# Varying a two-helix minibinder against an Achromobacter protein

The surface this binder covers is a stretch of β-strands bordered by loops and short helices, with aromatic and aliphatic side chains lying among polar ones. It belongs to a surface-adhesin protein E-like domain-containing protein from Achromobacter. The binder has 69 residues, arranged as an N-terminal loop and two helices.

Target sequence: MKFQLLVVAALLGSSAHAAGWQYITPDHKAAGQFDVDRTSRYGRFATAWAKFEYATAQTLPRTGKAYDLVLTRFLFDCESGRGGVMQNRMYLRGQEQEVLAIPFDVVRSSMLNGLPAASPIQLLMNTACRRPSQAGEPQIE

Starting binder: MSKKDPKLPPDMKEFLRAFVKKKNAYVANGKRLLREHGDELSEEERDRIRETITRVPDMIAFLEFPLRQ

Predicted complex (target, then binder):
């Protein structure tokens, strides 16, 4: 298997904006990446996806399912500057293991929190909230 | 913990822990509403609350690993 060569090509390709993922923090040693093209605005609300990758597969305690990648979807209220988590998608070597979600109306009404000032999550909110607004509500993906 | 598994930024952990607290409060409040005021809710509202609070342990589980890093 030539995944090591693909890693080198990805580094050289700086084709990174082809995948679009960027580290949430400038030192890129902290966990988490986000992608500007995976942000959306819905009126006063916005959503954003972040990616967390694990070198060693982890196990969900309740189901025993293994995963090495989680896509987390945040929900932001662009007027109040608060945020919450709406969805996780979990994968093992590219295969979906689990999808967990909280309905949009529950998160927006009951589970939004202030964001730490000058934080990576605030940067993500600002990015998502600058997107052109589209009609409707975020749907569980 | 391996050096290949980078830690969550402290600010992200703080945000996620606050989210977990609000989610747990939602579950507790939903159980209380069903017990004490269930007759004042529509059947649809009761069903939505029951479904959401039944799923909450699974939703917490996906957050536990990031919060321990």
């Amino acid at each position: 298997m030539k995944f090591q060569l693909l890693v080198v090509a990805a580094l050289l390709g700086s084709s990174a904006h082809a995948a679009g993922w960027q580290y949430i923090t400038p030192d890129h040693k902290a966990a988490g990446q986000f992608d500007v093209d995976r942000t959306s605005r819905y009126g006063r609300f916005a959503t954003a996806w972040a990616k967390f990758e694990y070198a060693t597969a982890q196990t969900l305690p309740r189901t025993g399912k293994a995963y090495d990648l989680v896509l987390t979807r945040f929900l932001f209220d662009c007027e109040s500057g608060r945020g919450g988590v709406m969805q996780n998608r979990m994968y093992l070597r590219g295969q979906e293991q689990e999808v967990l979600a909280i309905p949009f109306d529950v998160v927006r009404s009951s589970m939004l929190n202030g964001l730490p000032a000058a934080s990576p999550i605030q940067l993500l909110m600002n990015t998502a909230c600058r997107r052109p607004s589209q009609a409707g509500e975020p749907q569980i993906e | 913990m391996s050096k290949k598994d980078p830690k969550l930024p402290p600010d992200m952990k703080e945000f996620l822990r606050a989210f977990v607290k609000k989610k747990n409060a939602y579950v507790a409040n939903g159980k209380r509403l069903l017990r004490e005021h269930g007759d004042e809710l529509s059947e649809e509202e009761r069903d939505r609350i029951r479904e959401t609070i039944t799923r909450v342990p699974d939703m917490i589980a996906f957050l536990e690993f990031p919060l321990r890093q």

Every structure and effect here comes from a computed prediction of the interface, not from measurement. Each mutant is built on and compared with the working design, the best sequence so far.

## P66V

Does P66V reduce the binder's predicted affinity? No, it raises it greatly. Binder Pro66, late in the second helix, only grazes target Tyr54, and valine has no lasting contact. Elsewhere, binder Lys22 and Tyr26 gain hydrogen bonds to target Asn113. Proline lacks the backbone NH that helices use for hydrogen bonding, so replacing it may steady this helix. P66V enters the working design.

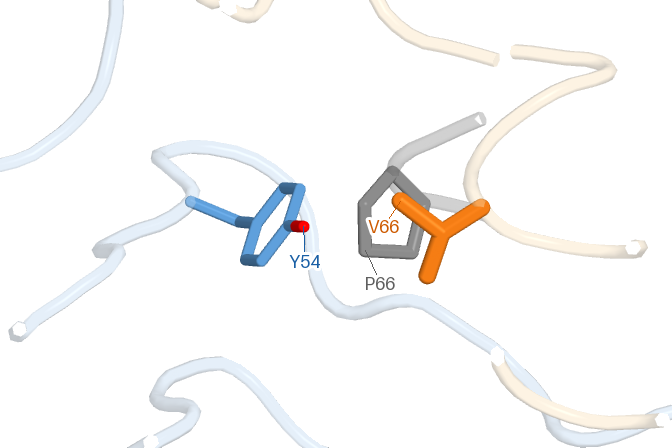
P66V beside target Tyr54, with the old side chain in gray, the new one in orange and the target in blue. In every panel, a dashed line is a polar contact in that particular model; the text follows the consensus of the predictions, so the two can differ.

## D58N

Does D58N enhance modelled binding? No, it reduces it sharply. Binder Asp58, in the second helix, forms a salt bridge with target Arg62, whereas the mutant cannot be placed reliably on the target. Asparagine has a similar shape but no charge, which suggests that the charge matters in this particular sequence. Asp58 stays.

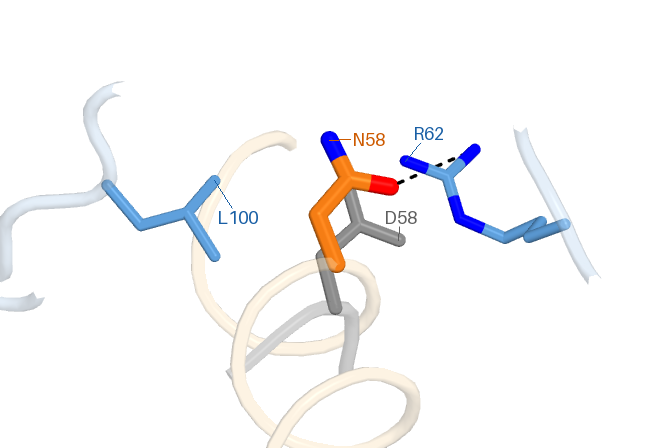
D58N with target Arg62 and Leu100.

## F65Q

Should we expect F65Q to boost binding? No, expect a decline. Binder Phe65, late in the second helix, rests against target Pro61. Glutamine instead makes hydrogen bonds to target Tyr67 and the backbone of Thr59. Polar groups must shed water to form such bonds, so these may not repay the lost ring packing. Phe65 is kept.

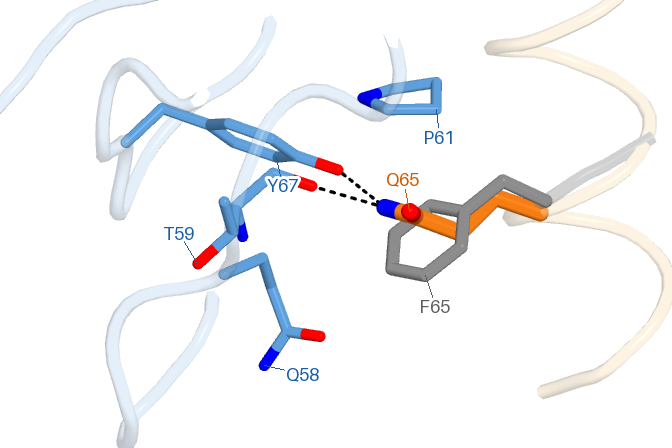
F65Q with target Gln58, Thr59, Pro61 and Tyr67.

## F62N

Does F62N lower the computed affinity? Yes, by a wide margin. From the second helix, binder Phe62 nestles among target Leu60, Tyr67, Val70, Asn88, Met90 and Leu100. With asparagine, no convincing complex emerges. A small amide is probably a poor fit for this largely hydrophobic pocket, and the mutant is dropped.

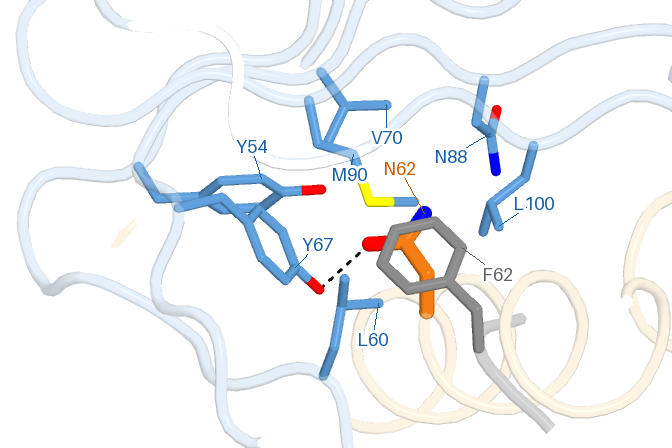
F62N among target Leu60, Tyr67, Val70, Asn88, Met90 and Leu100.

## N29S

Does the N29S mutant bind better? No, it is predicted to bind less well. Binder Asn29, in the first helix, just brushes target Ser110, and serine finds no stable partner. Binder Lys22 and Tyr26 also lose their hydrogen bonds to target Asn113. The local contact explains little, so the effect may be indirect. Asn29 remains.

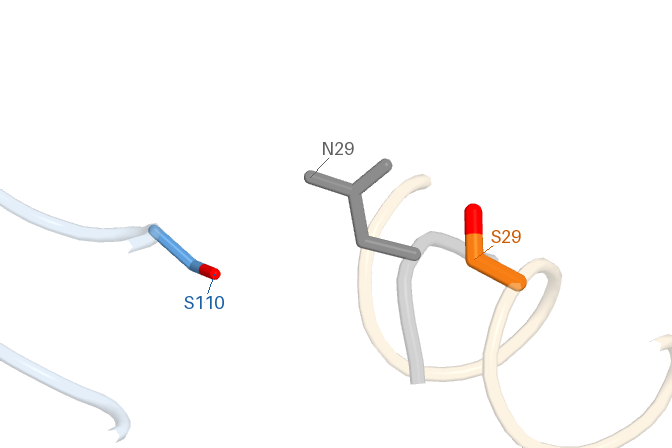
N29S beside target Ser110.

## L16Q/Q69M

Is a boost in binding likely from L16Q/Q69M? No, expect a steep fall. Binder Leu16, in the first helix, lightly touches target Val85, as the binder's terminal Gln69 does target Gln58. The mutant has no dependable bound position. Losing leucine might disturb the binder's own packing, but neither substitution is tested alone. Both are discarded.

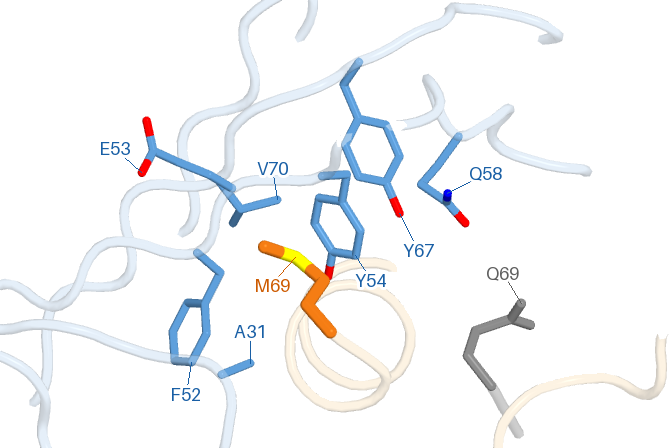
Q69M, laid onto the earlier design's pose, with target Phe52, Tyr54, Gln58 and Tyr67.

## F62E

Does F62E weaken predicted binding? Yes, severely. The binder loses the ring that fits against target Leu60, Tyr67, Met90 and their neighbours, and its placement becomes uncertain. Glutamate is longer than asparagine, but its charge would likely be costly to bury in this pocket. The working design keeps Phe62.

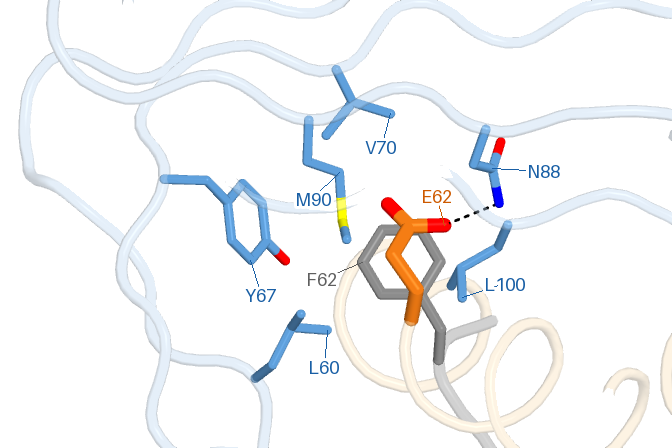
F62E among target Leu60, Tyr67, Val70, Asn88, Met90 and Leu100.

## F15M

Does F15M strengthen binding? No, the computed binding is far weaker. Binder Phe15, in the first helix, lies against target Phe74, Gly83, Gly84, Leu115, Pro116 and Ile121, while the methionine mutant yields no trustworthy complex. Glycines leave backbone exposed for a flat ring to cover, and a flexible chain may do that poorly even though it is hydrophobic. Phe15 stays.

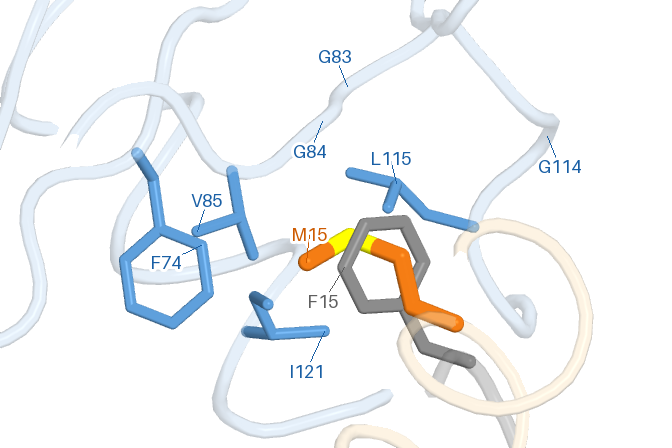
F15M with target Phe74, Gly83, Gly84, Leu115 and Ile121.

## P57E

Should we expect P57E to improve binding? Yes, a gain is predicted. Neither proline nor glutamate at binder position 57 keeps any regular contact with the target, although binder Phe15 and Ala18 pick up contacts with target Asn113. The position lies within the second helix, so the benefit plausibly comes from a more regular backbone. P57E joins P66V in the working design.

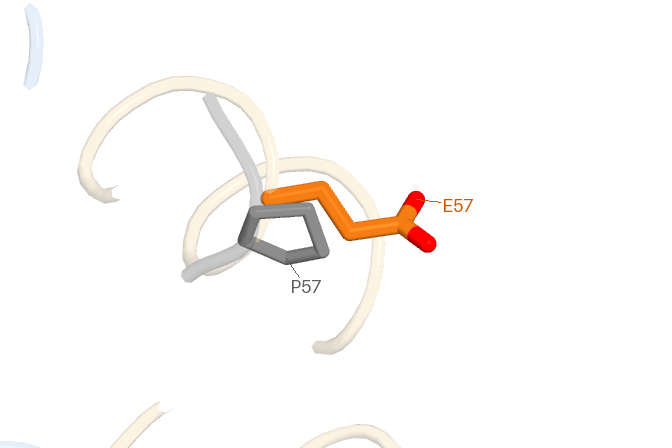
P57E, with no target residue near enough to draw.

## F62D

Does F62D reduce the modelled affinity? Yes, drastically. Of the target residues surrounding binder Phe62, aspartate still packs against only Leu60. It forms a salt bridge with target Arg62 but sits near the like charge of Glu98. The binder shifts, and its Ala18 and Lys22 lose hydrogen bonds to the target. A salt bridge seems a poor exchange for a filled pocket, and Phe62 is retained.

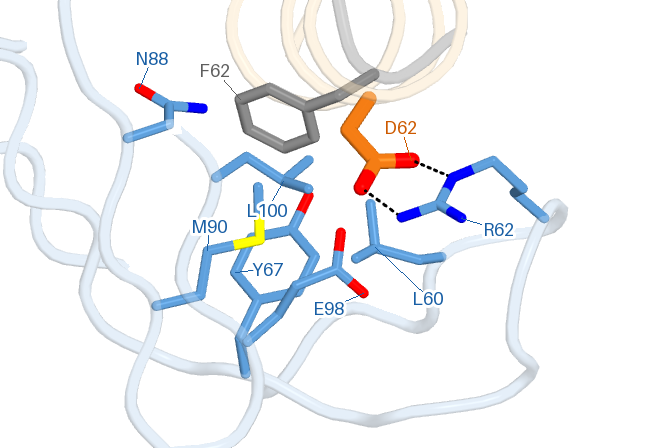
F62D with target Leu60, Arg62, Tyr67 and Glu98.

## K23G/D58N

Does K23G/D58N enhance predicted binding? Yes, it does. Binder Lys23, in the first helix, donates hydrogen bonds to the backbone of target Val106, Val107 and Ser109, whereas glycine merely skims target Met111. Binder Asn58 gives up the salt bridge to target Arg62 and only grazes Leu100. Meanwhile, binder Phe19 gains packing against target Ile102 and Met111.

Removing the long lysine may let the first helix settle more snugly. D58N alone fared badly, but that was before P57E was in place, so the credit cannot be assigned to K23G alone. Both substitutions are carried forward.

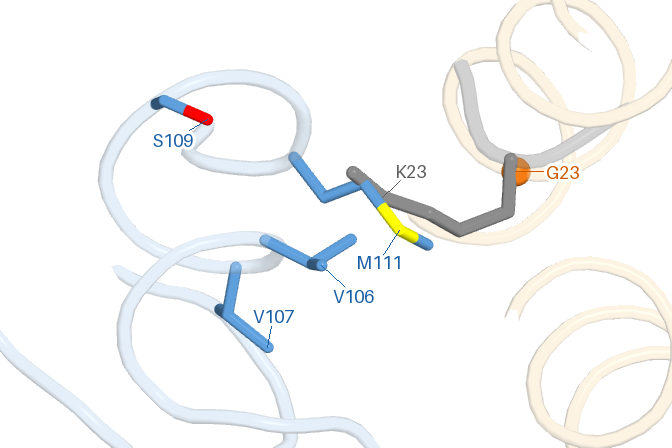
K23G with target Val106, Val107, Ser109 and Met111.

## K7I/M59L

Is K7I/M59L likely to boost binding? No, expect little change. In the binder's loop, Lys7 shares a backbone hydrogen bond with target Ala31, while isoleucine just brushes target Ala30. In the second helix, leucine keeps binder Met59's contacts with target Val85, Gln87, Leu100, Ala101 and Ile102, losing Asn88. It looks like a fair hydrophobic stand-in, though the two substitutions could offset each other. Neither is adopted.

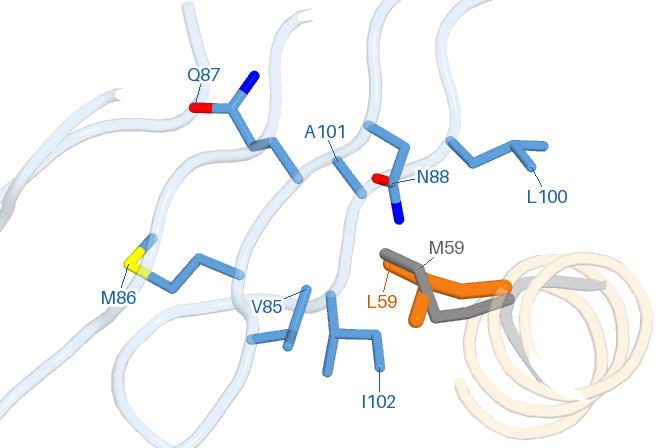
M59L with target Val85, Gln87, Asn88, Leu100, Ala101 and Ile102.

## D5E

Does D5E cost the binder any predicted affinity? No, it leaves it about as it is. Binder Asp5, in the loop, sits against target Tyr54 and Ala55 and hydrogen-bonds to the latter's backbone. Glutamate preserves all this and adds hydrogen bonding to target Thr56, perhaps worth little where water can compete. Asp5 remains.

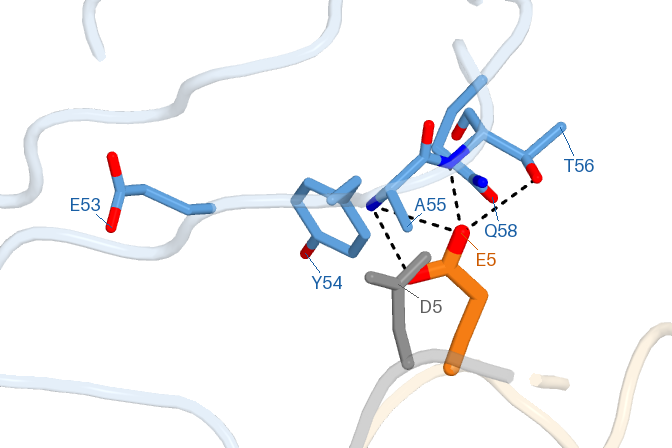
D5E with target Tyr54, Ala55 and Thr56.

## F15K

Does the F15K mutant bind more tightly? No, modelled binding drops steeply. Binder Phe15 covers target Phe74, Gly83, Gly84, Leu115 and Ile121, and with lysine no reliable bound arrangement is found. Like methionine, lysine lacks the flat ring this patch appears to need, and it also brings a charge to a nonpolar surface. The mutant is set aside.

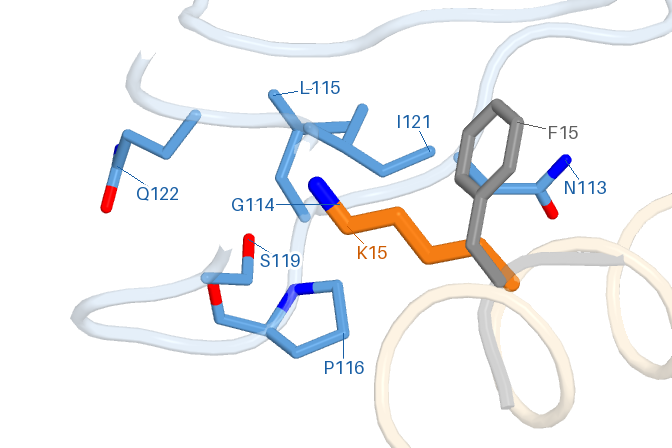
F15K, laid onto the earlier design's pose, with target Asn113, Leu115, Pro116 and Ile121.

## P9L

Should we expect stronger binding from P9L? No, expect much the same. Binder Pro9 touches target Ala30 and Pro120, while leucine meets target His28 and Ala31. Binder Lys7 loses its backbone hydrogen bond to target Ala31. Unlike the prolines replaced earlier, this one sits in a loop, where there is presumably no helical strain to relieve. Pro9 stays.

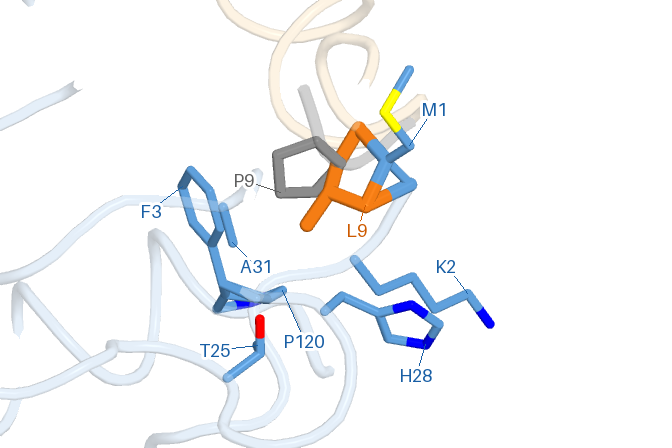
P9L with target Thr25, His28, Ala31 and Pro120.

## A18S

Does A18S diminish the computed affinity? No, it is essentially unaltered. Binder Ala18, in the first helix, leans on target Asn113, and serine does likewise. Both are small, and the added hydroxyl seems to contribute little. The working design is unchanged.

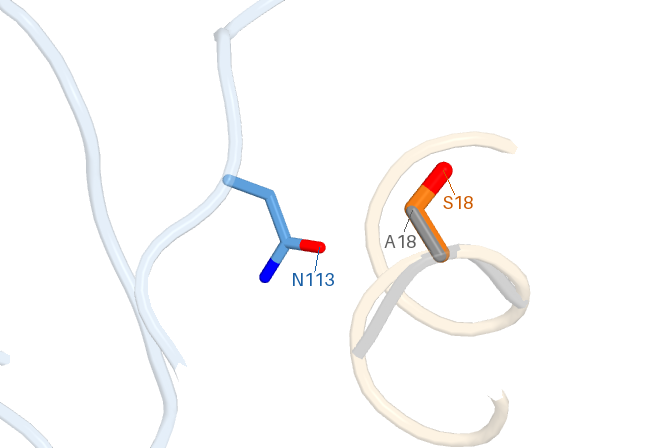
A18S beside target Asn113.

## P66V/P57E/K23G/D58N together

The best design of the series carries P66V/P57E/K23G/D58N. It is predicted to bind far better than the starting binder, and its interface is modelled with confidence.

Final binder: MSKKDPKLPPDMKEFLRAFVKKGNAYVANGKRLLREHGDELSEEERDRIRETITRVENMIAFLEFVLRQ

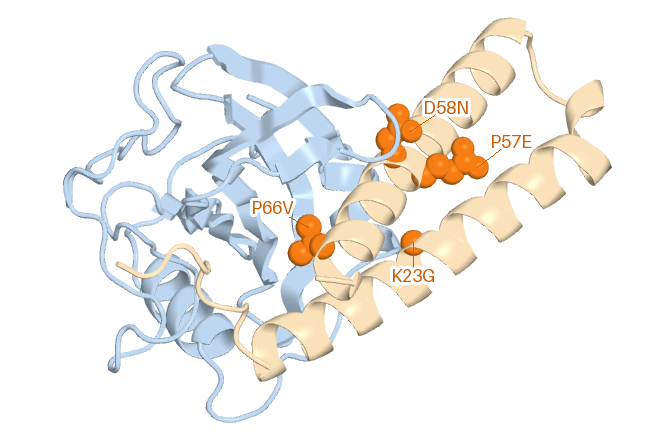
The whole final complex, with the target in pale blue, the binder in pale orange and the side chains that differ from the start as orange spheres.

## What this target wants from a binder

The predictions favor an aromatic anchor on each helix. Binder Phe15 covers the target patch around Phe74, Gly83 and Gly84, and binder Phe62 fills the pocket lined by target Leu60, Tyr67, Val70 and Met90. Avoid polar or charged replacements at these anchors; at position 15, even methionine falls far short.

Around them, the modelled interface uses further hydrophobic side chains: binder Phe19 on target Val85, Ile102 and Met111, binder Met59 (or perhaps leucine) on target Leu100 to Ile102, and binder Phe65, preferred to glutamine, on target Pro61. The binder's N-terminal loop and position 18 tolerate the changes tried, while position 29 favors asparagine over serine.

The predictions also favor keeping proline out of the second helix, even at positions that hardly meet the target. Binder Gly23 and Asn58 are supported only as a pair, with Glu57 already present. Above all, they argue against trading well-fitted aromatic packing for a new hydrogen bond or salt bridge.